# Side-chain substitutions in a minibinder against dynein light chain

Dynein light chain from Lotharella poses a problem of exposed strand edges. Their backbone groups need hydrogen-bond partners, and a binder that supplies them must also fit its side chains among aromatic rings and charged groups. All structures and binding outcomes described here are predicted by computation, not measured.

Target sequence: MSDAKRPEAKKPEAKKDQNLVVIKVCKMAENMADIAVKTMIEGLEQSNDLHQAADYVKKKFEADKFVDEASGEKISTKGVWHCCIGRKFGAFVTFAEGNYIQFYYRQLCVIIWKSS

Starting binder, 65 residues: GKETIIIDEYGEFITLEEFIEKAKKGKVKLVIDKYGTKHIIILPEDEVYVSEDENTKVIEFNLNQ

Here is the predicted structure of the unmutated complex.
Amino acid sequence: MSDAKRPEAKKPEAKKDQNLVVIKVCKMAENMADIAVKTMIEGLEQSNDLHQAADYVKKKFEADKFVDEASGEKISTKGVWHCCIGRKFGAFVTFAEGNYIQFYYRQLCVIIWKSS
Amino acid sequence: GKETIIIDEYGEFITLEEFIEKAKKGKVKLVIDKYGTKHIIILPEDEVYVSEDENTKVIEFNLNQ
């Protein structure tokens, strides 16, 4: 029988992906921006492709079920939302004032906005 | 009210005239929601993914001449 042994190395936590976010433009409340970023990362982790990840974000925002974890108060995301993901793209978007965010996650540019 | 943002492929604000010149050189996605609000995404080099559902239309055009 072989008795060769190696110590097991602990794997790093995969949950540190938020440190890879660079917010370029934020035209929304800070708590809404936080859930936008977290929801996008959640979508990327749960989806098989970027199209499904974009749809995940739209669906979660339009469900209007977010709660501020610190205060327990609802964060309203009522309305029609859009999410666009890509490495490089230009955009011309119109949004309800106070409902736009643009950030990078790794090599992806993400914009999330409410049109109505 | 409503606000408009116009950005290039590097995420930088540009004028409408600059956006039109870039759009003429490549594919665009026209995104139309159930209320008729329109948004334009320029797809110059890489795949770009825009969220969809049964109430959102995404129409691709190639305006390159």
């Amino acid at each position: 029988m072989s008795d060769a042994k190696r110590p097991e190395a602990k794997k790093p936590e995969a949950k540190k992906d938020q440190n890879l976010v660079v917010i370029k433009v934020c035209k929304m409340a800070e708590n809404m921006a936080d859930i936008a970023v977290k929801t996008m990362i959640e979508g990327l982790e749960q989806s098989n492709d970027l199209h499904q990840a974009a749809d995940y974000v739209k669906k979660k925002f339009e469900a209007d079920k977010f709660v501020d974890e610190a205060s327990g108060e609802k964060i309203s995301t009522k309305g029609v939302w859009h999410c666009c993901i890509g490495r490089k793209f230009g955009a011309f978007v119109t949004f309800a004032e106070g409902n736009y965010i643009q950030f990078y996650y790794r090599q992806l540019c993400v914009i999330i906005w409410k049109s109505s | 009210g409503k606000e408009t943002i116009i950005i290039d492929e590097y995420g930088e604000f540009i004028t409408l005239e600059e956006f039109i010149e870039k759009a003429k050189k490549g594919k665009v996605k026209l995104v139309i929601d159930k209320y008729g609000t329109k948004h334009i995404i320029i797809l110059p080099e890489d795949e770009v993914y825009v969220s969809e559902d049964e109430n959102t239309k995404v129409i691709e055009f190639n305006l390159n001449q």

In the starting model, the binder's first strand pairs with target A91, V93 and F95, while binder Y49 and S51 pair with another edge at target I85 and C83. Each candidate carries substitutions in the binder and is compared with the running best, initially this starting design.

## 1. Y10→E + I40→V

In essence, Y10→E + I40→V moves predicted binding neither up nor down. Binder Y10 rests against target K88, and glutamate replaces that contact with a salt bridge while keeping the backbone hydrogen bond to target Y104. Binder V40 pairs its backbone with target F92, which I40 only grazes. The new bonds bring no net gain, and the starting design is retained.

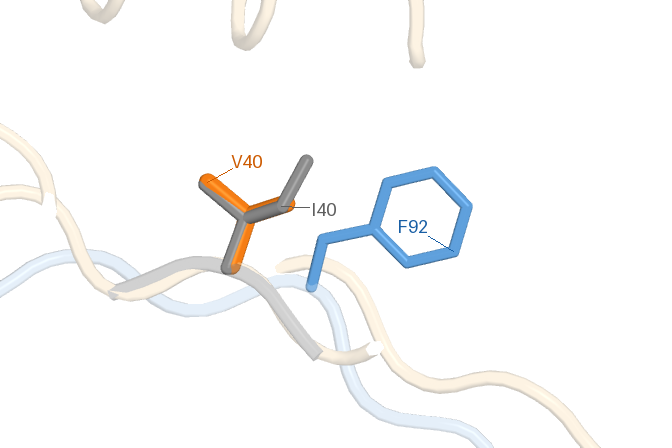
Binder I40→V beside target F92, with the old side chain in gray, the new one in orange and the target in blue. These views use one predicted model apiece and draw its polar contacts as dashes; only those that persist from model to model count as bonds in the text.

## 2. I7→E + I41→L

Relative to the running best, I7→E + I41→L is predicted to be strongly detrimental to binding. Beforehand, binder I7 contacts target A91 and pairs with its backbone, while binder I41 skims target G90 and A91. The candidate cannot be placed reliably, so its contacts are unknown. A carboxylate may be costly against a nonpolar alanine, but the substitutions are not separated. Both are dropped.

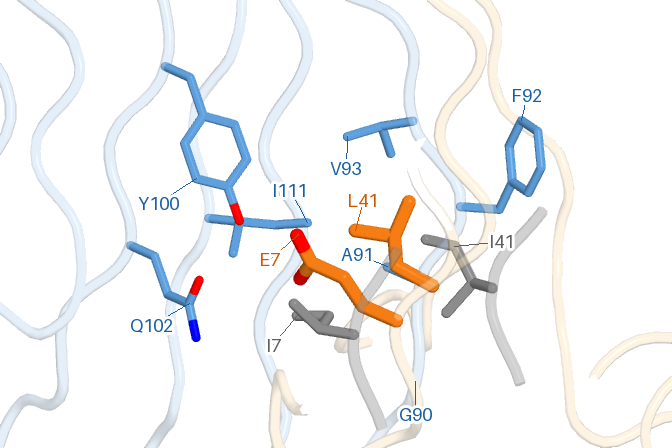
Binder I7→E + I41→L overlaid on the earlier design's pose, near target G90, A91, F92 and V93.

## 3. I42→L + Y49→H

I42→L + Y49→H is expected to leave the binder holding the target about as tightly. Binder L42 turns a marginal contact with target G90 into packing and backbone pairing. Binder H49, also a flat ring, preserves the tyrosine's contacts with target L50, H51 and I85. Elsewhere, gains such as binder P44 meeting target K88 and F89 may offset losses such as the hydrogen bond from binder E52 to target H51. Neither substitution is kept.

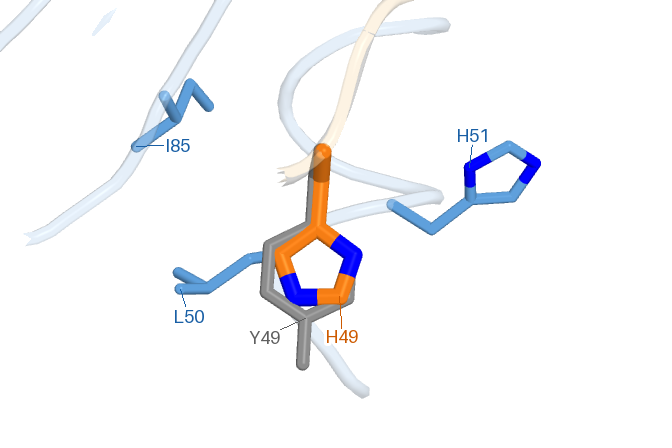
Binder Y49→H with target L50, H51 and I85.

## 4. I7→R

For I7→R, the computed binding verdict is strongly unfavorable. Binder I7 lies against target A91, but the arginine candidate yields no trustworthy arrangement for comparison. Here the loss traces to position 7 alone, suggesting that this site suits a compact hydrocarbon better than a long, charged side chain. Isoleucine stays.

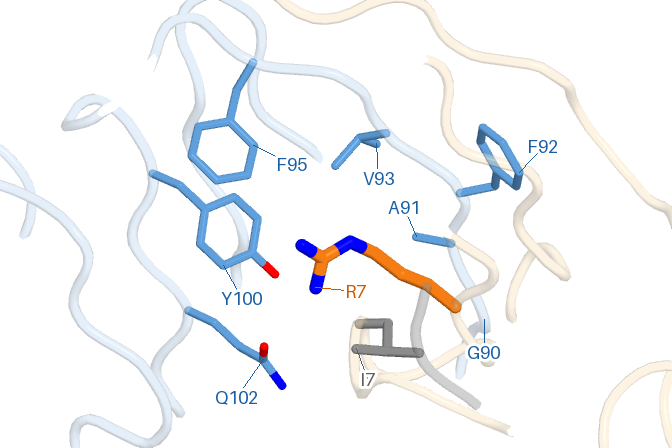
Binder I7→R overlaid on the earlier design's pose, near target A91, V93, Y100 and Q102.

## 5. G11→I + Y49→Q

G11→I + Y49→Q pushes predicted binding sharply downward. In the running best, the backbone of binder G11 hydrogen-bonds to target Q102, and binder Y49 lies against target L50 and H51. The candidate's placement is too uncertain to interpret. Branched isoleucine may prevent a loop shape that glycine allows, and glutamine lacks the tyrosine's ring surface. Either could contribute, and both are discarded.

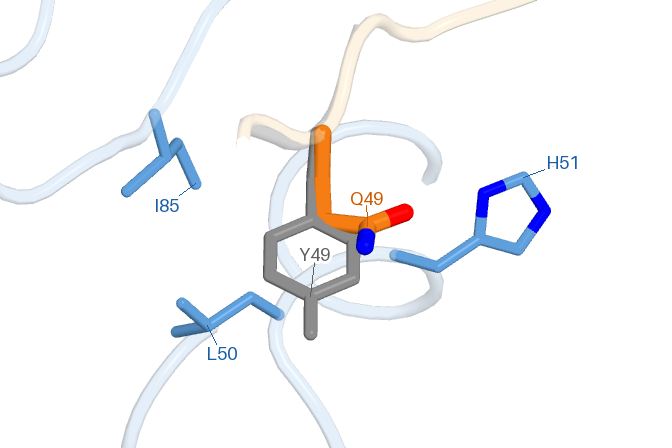
Binder Y49→Q with target L50, H51 and I85.

## 6. K2→I

Compared with the running best, K2→I is modelled as beneficial for binding. Binder K2 contacts target T94 and hydrogen-bonds to the backbone of target S115, whereas I2 merely brushes target F95 and E97. Binder E3 also loses its packing with target K27, and binder T4 its hydrogen bond to target T94. These losses do not explain the gain, although isoleucine's preference for extended backbones may steady the first strand. This candidate becomes the running best.

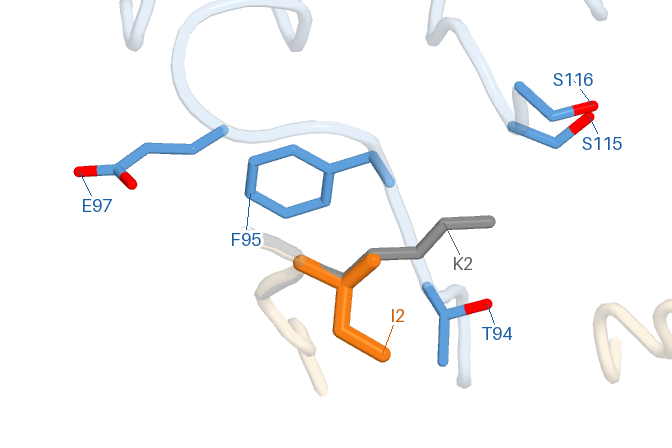
Binder K2→I with target T94, F95, E97 and S115.

## 7. E47→D

By prediction, E47→D leaves binding about as tight as before. Either acidic side chain in this binder loop makes only glancing contact with target I85, G86 and R87. Removing a methylene while preserving the charge presumably disturbs little, and the running best is unchanged.

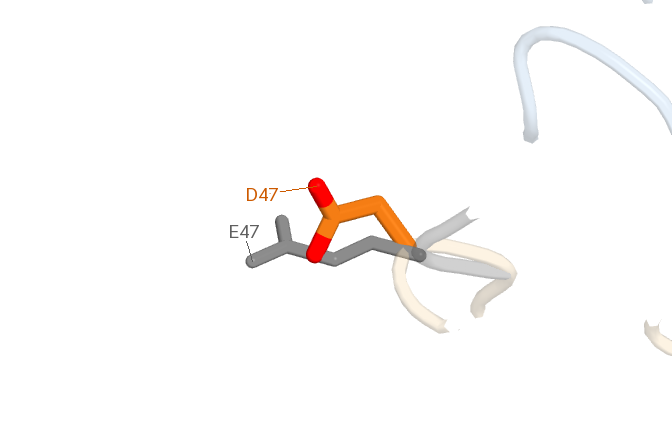
Binder E47→D, with no target residue near enough to be drawn.

## 8. Y10→R

For Y10→R, the predicted binding verdict is neutral. Binder R10 keeps the backbone hydrogen bond to target Y104 but gives up the tyrosine's contact with target K88, and binder Y35 loses contact with target V80. Since glutamate is also tolerated in candidate 1, the backbone may matter more than the side chain here. Tyrosine is retained.

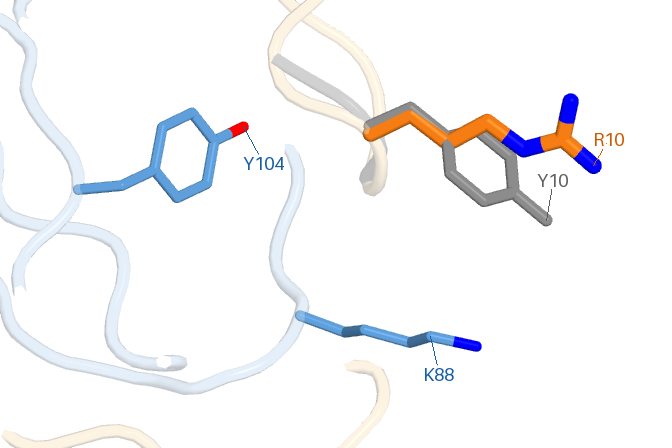
Binder Y10→R with target K88 and Y104.

## 9. E3→S + E52→Y

Overall, E3→S + E52→Y lowers computed binding. Binder S3 still pairs with target F95 but loses the glutamate's salt bridge to target K27, along with its contact with the like-charged target E97. Binder Y52 preserves the backbone hydrogen bond to target D55. The missing salt bridge is a plausible cause, though a cost from the tyrosine cannot be excluded. Neither substitution is carried forward.

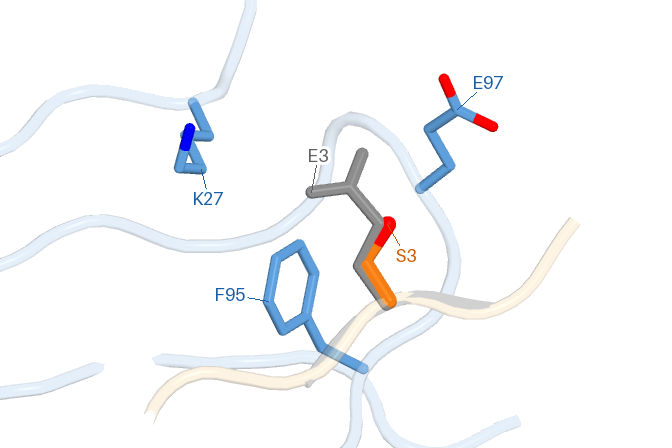
Binder E3→S with target K27, F95 and E97.

## 10. Y49→M + S51→N

Against the running best, Y49→M + S51→N is expected to be detrimental to binding. Binder M49 maintains the contacts with target L50, H51 and I85. Binder N51 keeps the serine's hydrogen bonds to target C83 and still meets target A54 and K58, but no longer fits closely against C83. The larger amide may sit less well between strand and helix, or flexible methionine may be a poor replacement for a ring. Both are dropped.

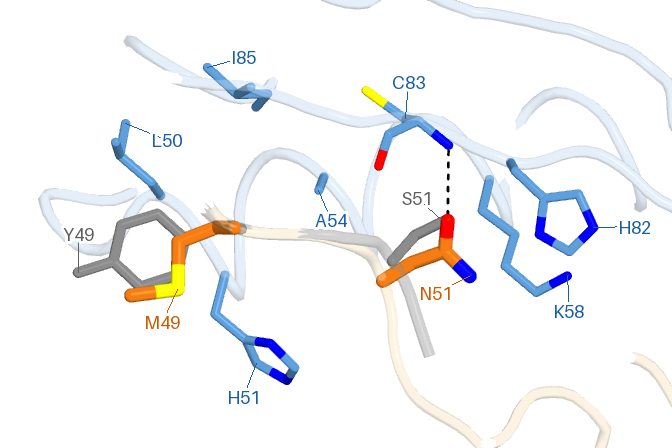
Binder Y49→M + S51→N with target L50, H51, A54, K58, C83 and I85.

## 11. H39→I + S51→T

H39→I + S51→T is predicted to leave the target less tightly bound. Binder H39 hydrogen-bonds to the backbone of target T94 and leans against target W113. Isoleucine, with no polar side-chain atoms, loses both interactions and only skirts target F92 and V93. Binder T51 reproduces the serine's contacts, although binder E52 loses its bond to target D55. New contacts with target K88 and H82 do not compensate. Lost polarity at position 39 may be responsible, but it is not isolated, and the pair is discarded.

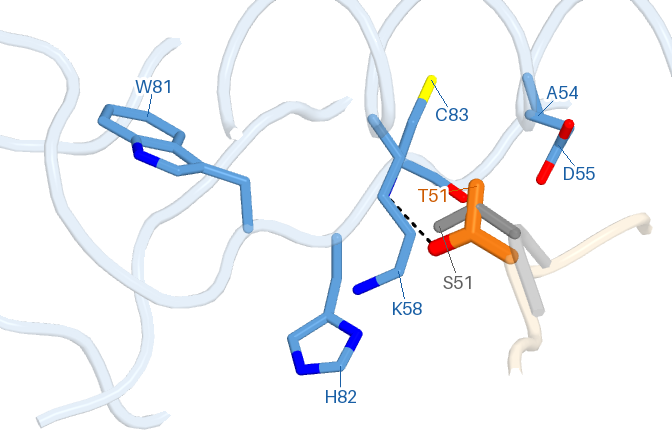
Binder S51→T with target A54, D55, K58 and C83.

## 12. I7→R

For I7→R, now in a binder carrying I2, the modelled binding verdict is unfavorable. This time the contacts can be read. Binder R7 retains the isoleucine's interactions with target A91 and adds hydrogen bonds to target Q102 and the backbone of target F89. These bonds perhaps fail to repay the cost of drawing a charged group out of water. Isoleucine again stays.

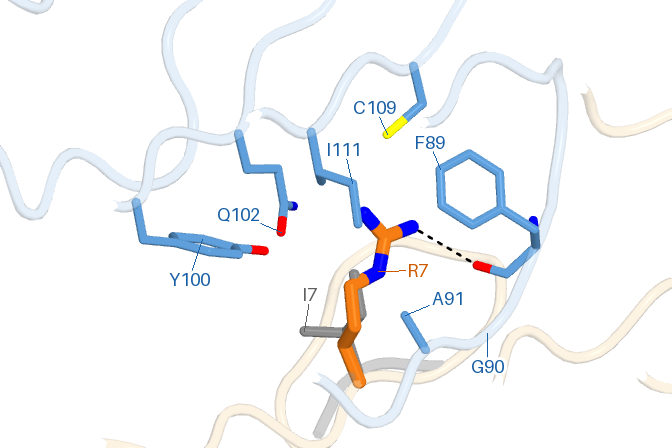
Binder I7→R with target F89, A91, Y100 and Q102.

## 13. E47→D + F61→M

Taken together, E47→D + F61→M pushes predicted binding upward. Binder residue 47 remains at the fringe of target I85, G86 and R87, and neither F61 nor M61 in the binder's fourth strand touches the target consistently. The contacts therefore offer no explanation. Because E47→D alone is neutral in candidate 7, the gain points to methionine or to the combination, possibly through the binder's internal packing. Both enter the running best.

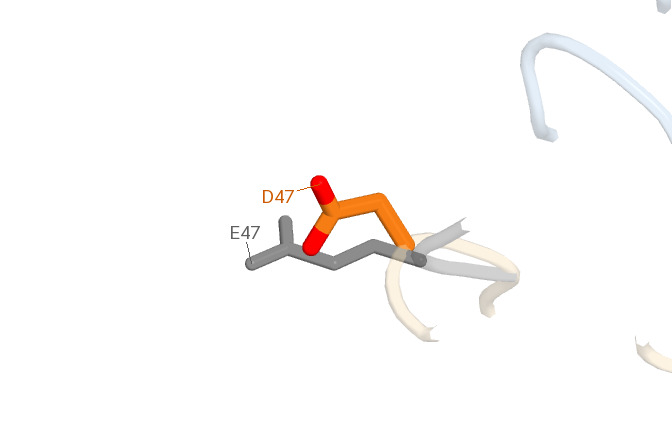
Binder E47→D, with no target residue within drawing distance.

## 14. F19→Y

Relative to the running best, F19→Y is computed to be detrimental to binding. Both rings reach from the binder's helix to target A91 and F92, so the contacts do not distinguish them. The added hydroxyl gains no hydrogen bond to the target and may be poorly accommodated in nonpolar surroundings. Phenylalanine is retained.

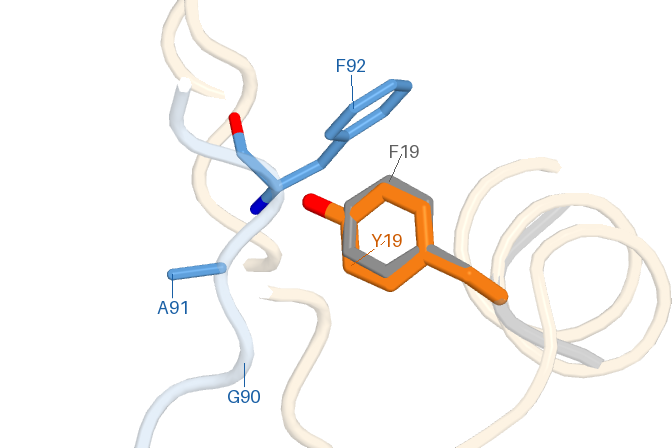
Binder F19→Y with target G90, A91 and F92.

## 15. K38→I + H39→S

K38→I + H39→S is expected to leave the binder gripping the target more tightly. Binder K38 has no persistent target contact, whereas the backbone of I38 hydrogen-bonds to target T94. Binder S39 keeps the histidine's hydrogen bonds to target W113 and the T94 backbone, while shedding its packing against target V93 and T94. Nearby, binder V31, D33 and T37 gain contacts with target H82, S116 and T94, respectively. A small polar residue beside a strand-favoring one may let this segment settle closer, though neither can be credited alone. Both are carried forward.

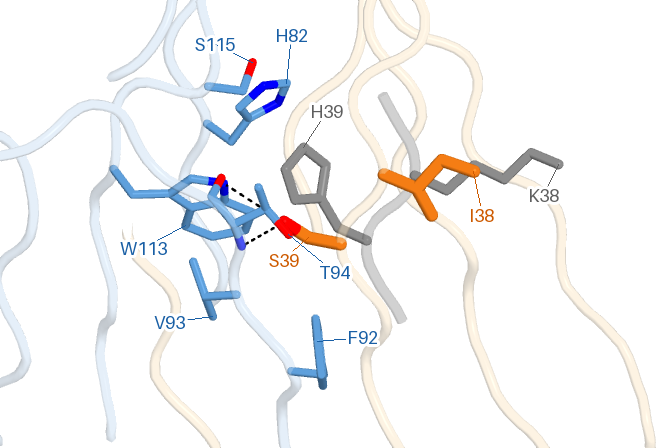
Binder K38→I + H39→S with target H82, V93, T94 and W113.

## 16. E52→S

For E52→S, the predicted binding verdict is neutral. Binder residue 52 hydrogen-bonds to target D55 through its backbone in both designs, which suggests that the carboxylate is dispensable. The substitution is not adopted.

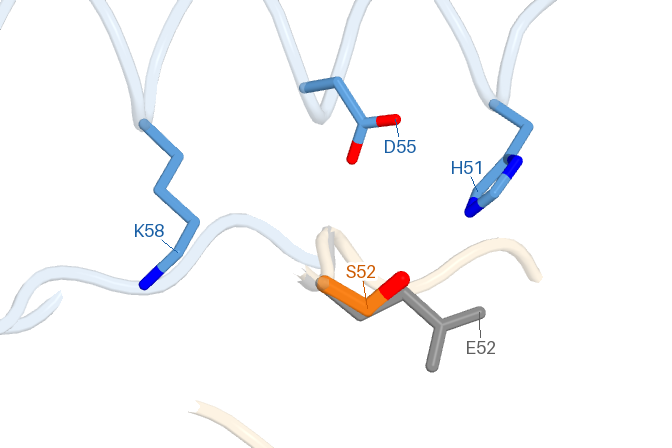
Binder E52→S with target H51, D55 and K58.

## The final design and what the target favors

The overall best is candidate 15, which carries K2→I + K38→I + H39→S + E47→D + F61→M. Its predicted binding is far better than that of the starting design, and its interface is modelled with confidence.

Final binder: GIETIIIDEYGEFITLEEFIEKAKKGKVKLVIDKYGTISIIILPEDDVYVSEDENTKVIEMNLNQ

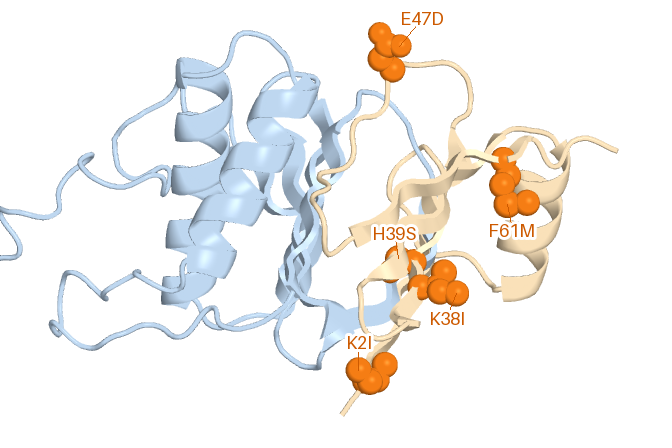
The whole final complex, with the target in pale blue, the binder in pale orange and side chains that differ from the start as orange spheres.

The predictions favor a binder built on backbone pairing. Binder E3, I5 and I7 pair with target F95, V93 and A91, while binder I40 and I42 take the other side of that strand at target F92 and G90. Binder Y49 and S51 engage target I85 and C83. Nonpolar side chains cover target A91 and F92, with isoleucine preferred at binder position 7 and phenylalanine at 19. Acidic binder residues E3, E12 and D53 meet target K27, K24 and K58, although only E3 is varied among them.

Paired substitutions suggest, less firmly, a small hydrogen-bonding side chain at binder position 39, isoleucine at 38, glutamate at 3, glycine at 11, a ring at 49 and serine at 51. Isoleucine at 2 and methionine at 61, the latter alongside D47, are favored without clear support from contacts. Positions 10, 47 and 52 each tolerate some change. The predictions argue against charge at 7 or a ring hydroxyl at 19 and, more tentatively, against enlarging 11 or 51, removing the acid at 3, or making 39 nonpolar.